# Mutating an antibody Fv against UPF0235 protein A3J41_02110

Target, the bacterial UPF0235 protein A3J41_02110 (possibly one domain of it): MALIIDLKVVTQSGKSMLVLDKSGMLKCFVKAAPEDGKANREVIQIIADCCKISKKQVEIIQGLTSRKKRLVIETEMNYEQLLCKLNGGVQKKIF

Starting Fv: VH: EVQLVESGGGLVQPGGSLRLSCAASGFTDDYSETHWVRKAPGKGLEWVARILPALGATRYADSVKGRFTISADTSKNTAYLQMNSLRAEDTAVYYCSREEDTWETENYYWGQGTLVTVSS VL: DIQMTQSPSSLSASVGDRVTITCRASQDIGDGLAWYQEKPGKAPKLLIYSATSLQSGVPSRFSGSRSGTDFTLTISSLQPEDFATYYCQQDYDASWTFGQGTKVEIK

The two are predicted to dock like this:
Amino acid sequence: MALIIDLKVVTQSGKSMLVLDKSGMLKCFVKAAPEDGKANREVIQIIADCCKISKKQVEIIQGLTSRKKRLVIETEMNYEQLLCKLNGGVQKKIF
Amino acid sequence: EVQLVESGGGLVQPGGSLRLSCAASGFTDDYSETHWVRKAPGKGLEWVARILPALGATRYADSVKGRFTISADTSKNTAYLQMNSLRAEDTAVYYCSREEDTWETENYYWGQGTLVTVSS
Amino acid sequence: DIQMTQSPSSLSASVGDRVTITCRASQDIGDGLAWYQEKPGKAPKLLIYSATSLQSGVPSRFSGSRSGTDFTLTISSLQPEDFATYYCQQDYDASWTFGQGTKVEIK
Repeated sequence: MALIIDLKVVTQSGKSMLVLDKSGMLKCFVKAAPEDGKANREVIQIIADCCKISKKQVEIIQGLTSRKKRLVIETEMNYEQLLCKLNGGVQKKIF
Repeated sequence: EVQLVESGGGLVQPGGSLRLSCAASGFTDDYSETHWVRKAPGKGLEWVARILPALGATRYADSVKGRFTISADTSKNTAYLQMNSLRAEDTAVYYCSREEDTWETENYYWGQGTLVTVSS
Repeated sequence: DIQMTQSPSSLSASVGDRVTITCRASQDIGDGLAWYQEKPGKAPKLLIYSATSLQSGVPSRFSGSRSGTDFTLTISSLQPEDFATYYCQQDYDASWTFGQGTKVEIK
């Protein structure tokens, strides 16, 4: 089972968190600087933790050097279930 | 319509202080970043500071660290630049720039700038 | 600190000429490069983002390209309104840096 998501990475933010912005964009805030794959590793860790899966089950498939990235996640969750976890179980309208 | 309006510029003596404001309207994004950029007479563009208003995280150019403080009031959709211990080299037009992008575009909107003159 | 080395500092060209401006990053910045146009008394105007993507409303005579850490802005056929100063800017790091600018004079 694979879930594909798009997100924007915001580096050097002082926090490690994934949010859904009011614009409908997923934003991943990382503490890391962008270089040496540090931000990418933190993004993968945040997604893995959110989904309660191994980092091996999360892959950046587009945008390795871009702030806007596409990820593949090996999970049984759908997108709505992922969004529920972000809001402490409160589902937001996304359509 | 998206708009950024800078204000608070003026004439100040060396060692003085000034507070700039960047009022934003028409933005739908809560997690935008806001930057200050300046252009001194006869010089190029120089980045000054960034804030993530919802998070409070800040960064500064080395040339202004310890003298300038960027802040935000999210309830007023406004960012601020407190400038202390001003020097002649801080004379510039100060612009704020704020992000609002879509998956298809990246948009940094710019205000028209506010002039700061540091002169005795 | 990421340094952006822009060249030339100025150039003169005729209407209709192909103009190229280059910018080199001091380290790998991926596609985190933008090009801006600045005219006297006006705010900077975004032309190109993500190294190669044309901003909405910008004429198609403007284009960007990337080869490693070398970036190029091209104006395929210079117009009278293109008299301006052009800057590259990295947004790869949260601490932005700009190139020193290229003044384009039409003559």

The site combined strand residues, including Lys8, Val10, Lys27, Phe29 and Lys68, with loop residues such as Gln12, Ser13, Glu35 and Arg67. It was rich in positive charge, with hydrophobic patches between.

Binder residues are marked VH or VL, unmarked residues are the target's, and numbering is sequential along each chain. Structures and binding outcomes alike were computed, not measured. Each variant was compared with the baseline, the best design up to that point.

## VH Asp29Leu and VH Asp30Ser

Swapping in these mutations gave a far weaker predicted binder. The aspartates had formed salt bridges with Lys27 and Lys22, respectively, despite lying near the acidic Asp21. Losing both bridges may have mattered, but the variant could not be placed reliably on the target.

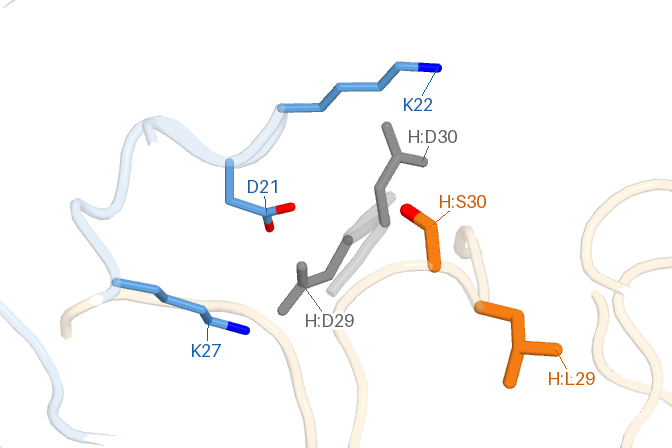
VH Asp29Leu and Asp30Ser overlaid on the earlier pose near Asp21, Lys22 and Lys27, with old side chains gray, new ones orange and target residues blue. Each close-up shows one of several predicted models, with close polar atoms joined by dashes; only those that persist from model to model count as bonds in the text.

## VH Leu52Ile and VL Asp93Thr

Prediction placed this pair above the baseline, and it was carried forward. VH Ile52 kept the leucine's contacts with Ser13 and Phe29, though not Val10. VL Thr93 gave up a hydrogen bond to Gln12 and rested against Pro34. Removing an acid near Glu35 plausibly eased repulsion, and VL Gln27 gained a hydrogen bond to that glutamate.

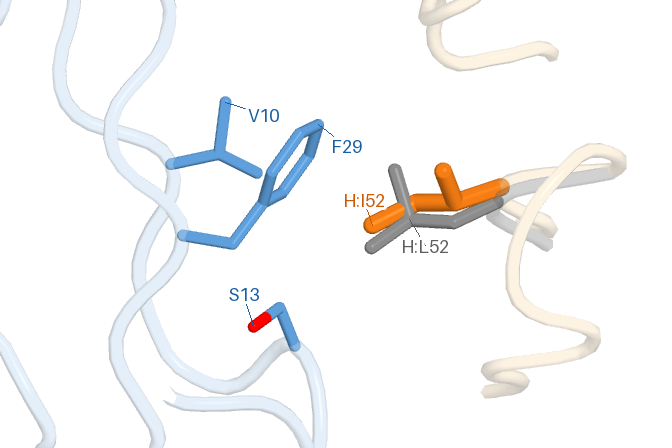
VH Leu52Ile with Val10, Ser13 and Phe29.

## VH Arg50Glu and VH Tyr108Leu

Modelled binding deteriorated with these mutations. VH Arg50 had hydrogen-bonded to the Gln12 backbone, and VH Tyr108 to Arg67. Neither replacement held a steady contact, so either loss could have been responsible.

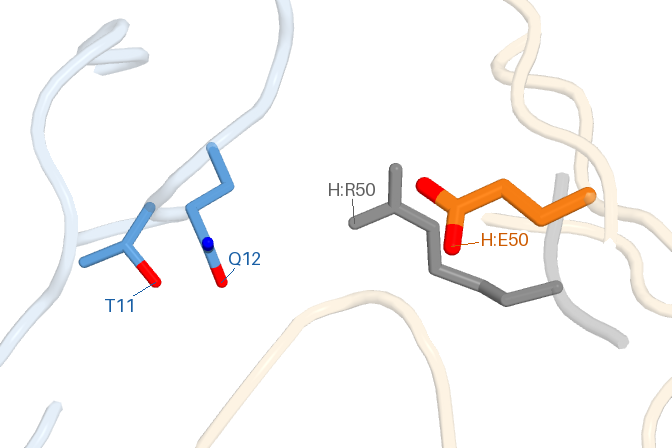
VH Arg50Glu with Thr11 and Gln12.

## VH Thr28Glu and VL Asp91Tyr

This variant roughly tied on predicted affinity and was not kept. At VH 28, a backbone hydrogen bond shifted from Ser23 to Lys22. VL Tyr91 lay against Arg67, replacing the aspartate's salt bridge. An aromatic ring can make a good partner for arginine, which may have offset the lost charge pair.

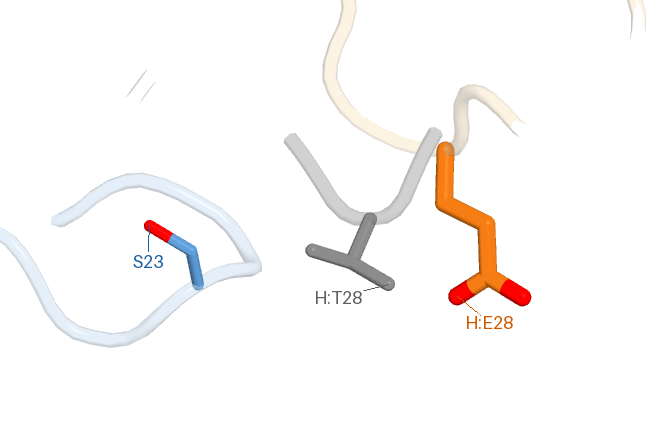
VH Thr28Glu with Ser23.

## VH Ile52His and VH Arg59Ser

These mutations brought a large predicted regression. VH Ile52 had touched Ser13 and Phe29, while VH Arg59 lay along Gln12. A polar ring and a short serine might have fitted poorly there, but no dependable bound structure emerged to show it.

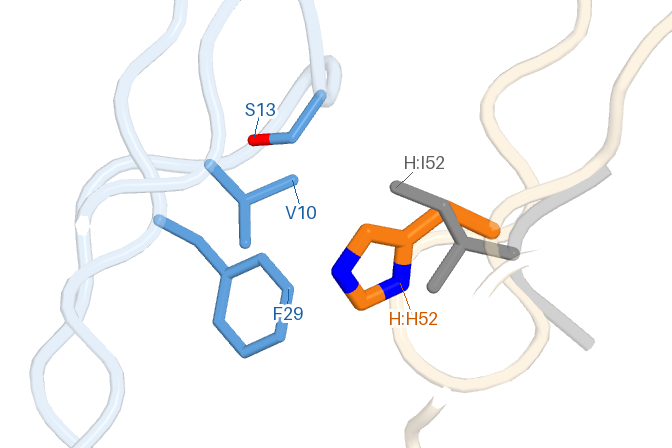
VH Ile52His overlaid on the earlier pose near Val10, Ser13 and Phe29.

## VH Thr102Ser and VH Trp103Ser

This pair was expected to come out about level with the baseline, which stayed. VH Ser102 preserved the backbone hydrogen bond to Lys68. VH Trp103 had covered Asp6, Leu7, Met25 and Lys68, whereas serine only grazed the last two. The contacts did not explain why losing so much surface cost so little.

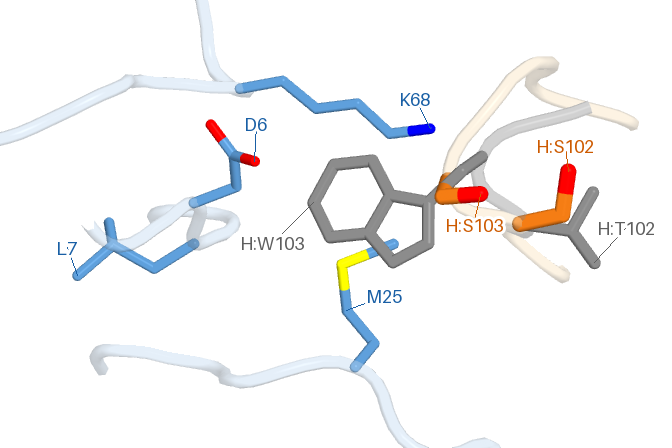
VH Trp103Ser and Thr102Ser with Asp6, Leu7, Met25 and Lys68.

## VH Tyr31Gly and VH Asn107Gln

With these swaps, predicted binding ended up much like that of the baseline, which was retained. Glycine lost the tyrosine's packing against Val19, Asp21 and Phe29 but kept a backbone hydrogen bond to Lys27. A new bond from VH Ser32 to Lys27 may have compensated. VH 107 had no stable contact in either form.

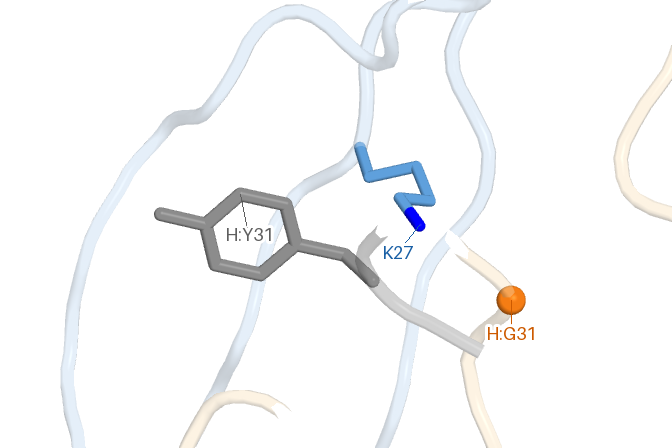
VH Tyr31Gly with Lys27, the old binder overlaid on the new pose.

## VH Ala57Gly and VL Asp91Tyr

This variant ranked higher in computed binding and became the baseline. VH Ala57 had rested on Ser13, while glycine only brushed Gln12 and Ser13. VL Tyr91 again replaced a salt bridge to Arg67 with packing, and VH Glu33 now bridged to Arg67 and touched Val10. The tyrosine had earlier featured in a tie, so its effect may have depended on the accompanying mutation.

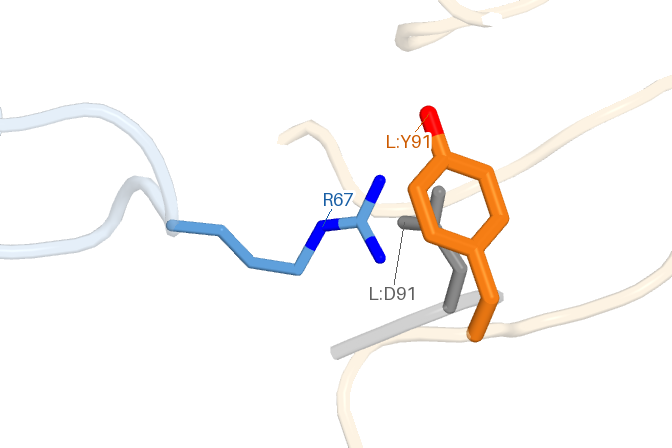
VL Asp91Tyr with Arg67.

## VH Ile52Glu and VH Gly56Met

Predicted binding declined with this pair. VH Ile52 had contacted Val10, Ser13 and Phe29. Glutamate hydrogen-bonded to Ser13 and still met Phe29 but lost Val10, and VH Glu33 lost its Val10 and Arg67 contacts. A charge probably suited this partly hydrophobic patch poorly. VH Met56 made no lasting contact, although replacing glycine could have constrained the loop.

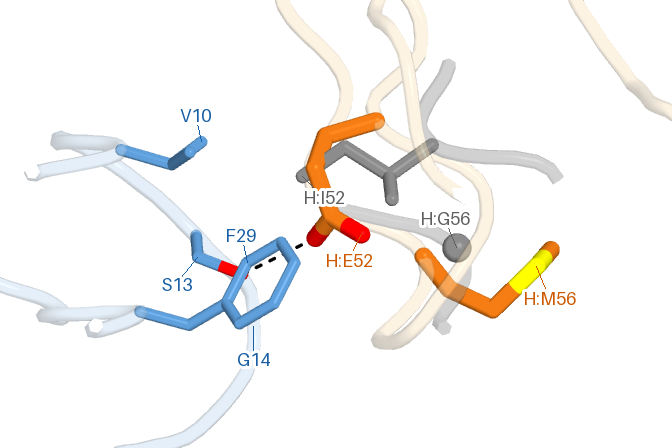
VH Ile52Glu and Gly56Met with Val10, Ser13, Gly14 and Phe29.

## VH Asp29Phe and VH Thr34Met

This variant won on predicted affinity and was carried forward, although neither new residue engaged the target steadily. VH Asp29's contacts with Asp21, Lys22 and Lys27 disappeared, and VH Tyr31 gained a backbone hydrogen bond to Lys27. Relief of repulsion from Asp21 or a better-seated CDR-H1 might account for the gain. In this background, the Lys27 salt bridge appeared dispensable.

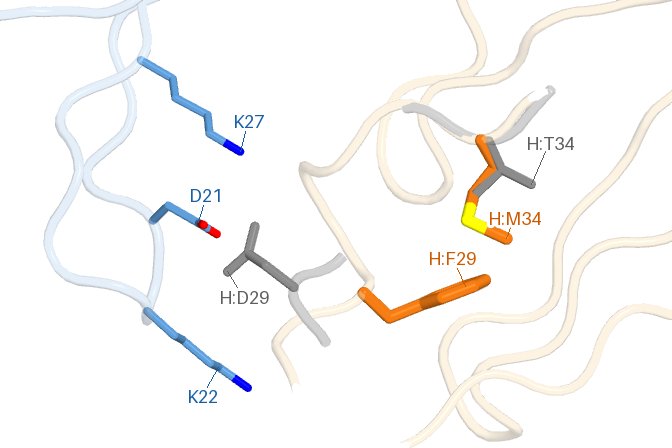
VH Asp29Phe and Thr34Met with Asp21, Lys22 and Lys27.

## VH Thr28Ser and VH Asn107Ser

These mutations brought no real predicted change and were set aside. VH Ser28 kept the threonine's hydrogen bond to Asp21 but lost its contact with Lys22, suggesting that the methyl group added little. VH 107 still had no steady partner.

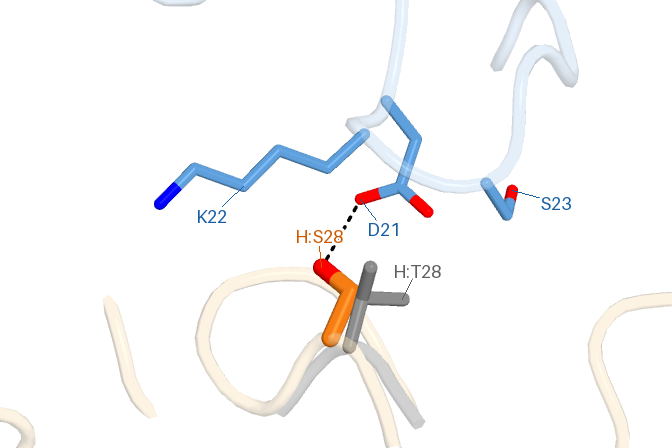
VH Thr28Ser with Asp21, Lys22 and Ser23.

## VH Leu55Val and VH Thr102Leu

The expected result for this pair was about level, so the baseline stood. The shorter VH Val55 reached Lys15 and Phe29 but no longer Met17. VH Leu102 lost the backbone hydrogen bond to Lys68, but VH Trp103 formed one instead, perhaps balancing the loss.

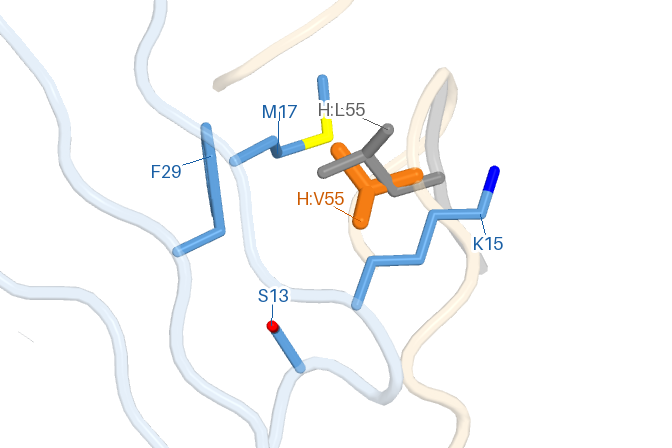
VH Leu55Val with Ser13, Lys15, Met17 and Phe29.

## VH Glu33Leu and VL Gln27Asn

Introducing these mutations left a weaker predicted binder. VH Leu33 still touched Val10 but could not form the salt bridge to Arg67. VL Asn27, one methylene shorter than glutamine, lost the hydrogen bond to Glu35. Either missing polar link could explain the decline.

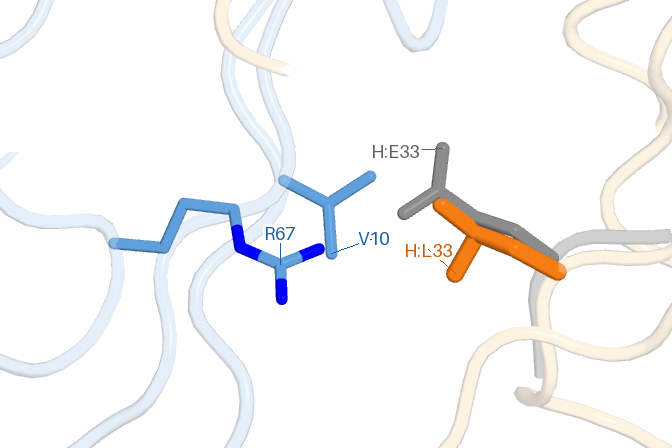
VH Glu33Leu with Val10 and Arg67.

## VH Arg50Ser and VL Ala94His

Prediction put this variant far below the baseline. VH Ser50 lost the arginine's hydrogen bond to the Gln12 backbone. VL His94 still lay against Gln12 but traded the alanine's backbone bond to it for a bond to the Thr11 backbone. VH Glu33 and VH Ile52 both lost Val10, suggesting a wider disturbance.

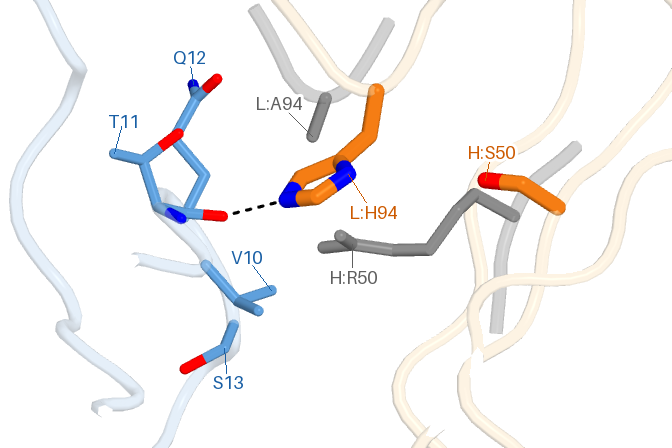
VL Ala94His and VH Arg50Ser with Val10, Thr11, Gln12 and Ser13.

## VH Arg50Lys and VH Gly56Val

Modelled binding fell sharply with this pair. VH Lys50 kept the positive charge but lost the Gln12 backbone bond, only skimming Val10 and Thr11. VH Val56 had no steady contact, and the salt bridge from VH Glu33 to Arg67 vanished. Arginine's guanidinium geometry may have mattered more than its charge, though losing the flexible glycine was another possible cause.

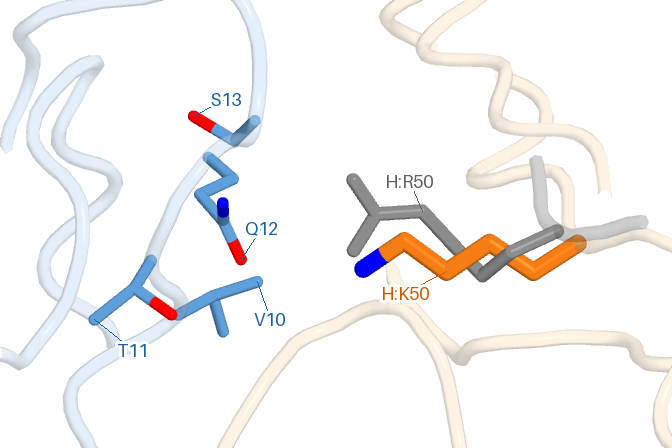
VH Arg50Lys with Val10, Thr11, Gln12 and Ser13.

## The resulting design

The best design carried VH Asp29Phe, Thr34Met, Leu52Ile and Ala57Gly with VL Asp91Tyr and Asp93Thr. It was predicted to bind far better than the start, with a confidently modelled interface.

Final Fv: VH: EVQLVESGGGLVQPGGSLRLSCAASGFTFDYSEMHWVRKAPGKGLEWVARIIPALGGTRYADSVKGRFTISADTSKNTAYLQMNSLRAEDTAVYYCSREEDTWETENYYWGQGTLVTVSS VL: DIQMTQSPSSLSASVGDRVTITCRASQDIGDGLAWYQEKPGKAPKLLIYSATSLQSGVPSRFSGSRSGTDFTLTISSLQPEDFATYYCQQYYTASWTFGQGTKVEIK

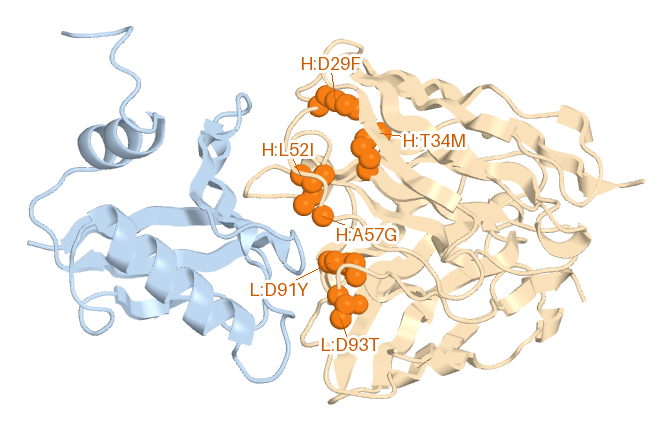
The final complex, with the target pale blue, the binder pale orange and side chains that differ from the start as orange spheres.

## What the target wanted from a binder

Mutations always came in pairs, so single-position preferences remained inferences. The predictions favored arginine at VH 50 to bond with the Gln12 backbone, a small VL Ala94 beside that residue, and an aliphatic side chain at VH 52 against Val10 and Phe29. They also favored an acid at VH 33 and tyrosine at VH 108 for Arg67, and neutral VL Gln27 and VL Thr93 around Pro34 and Glu35. VH Glu99, never varied, bridged to Lys8 and Arg67.

VH 28, 31, 55, 102, 103 and 107 tolerated the replacements tried, even the loss of large rings. The predictions argued against replacing VH Arg50, even with lysine, putting histidine or glutamate at VH 52, enlarging VH Gly56, or changing VH Asp29 and Asp30 together to leucine and serine. Despite the target's many basic residues, acids seemed useful only where well placed, and less so near Asp21 or Glu35.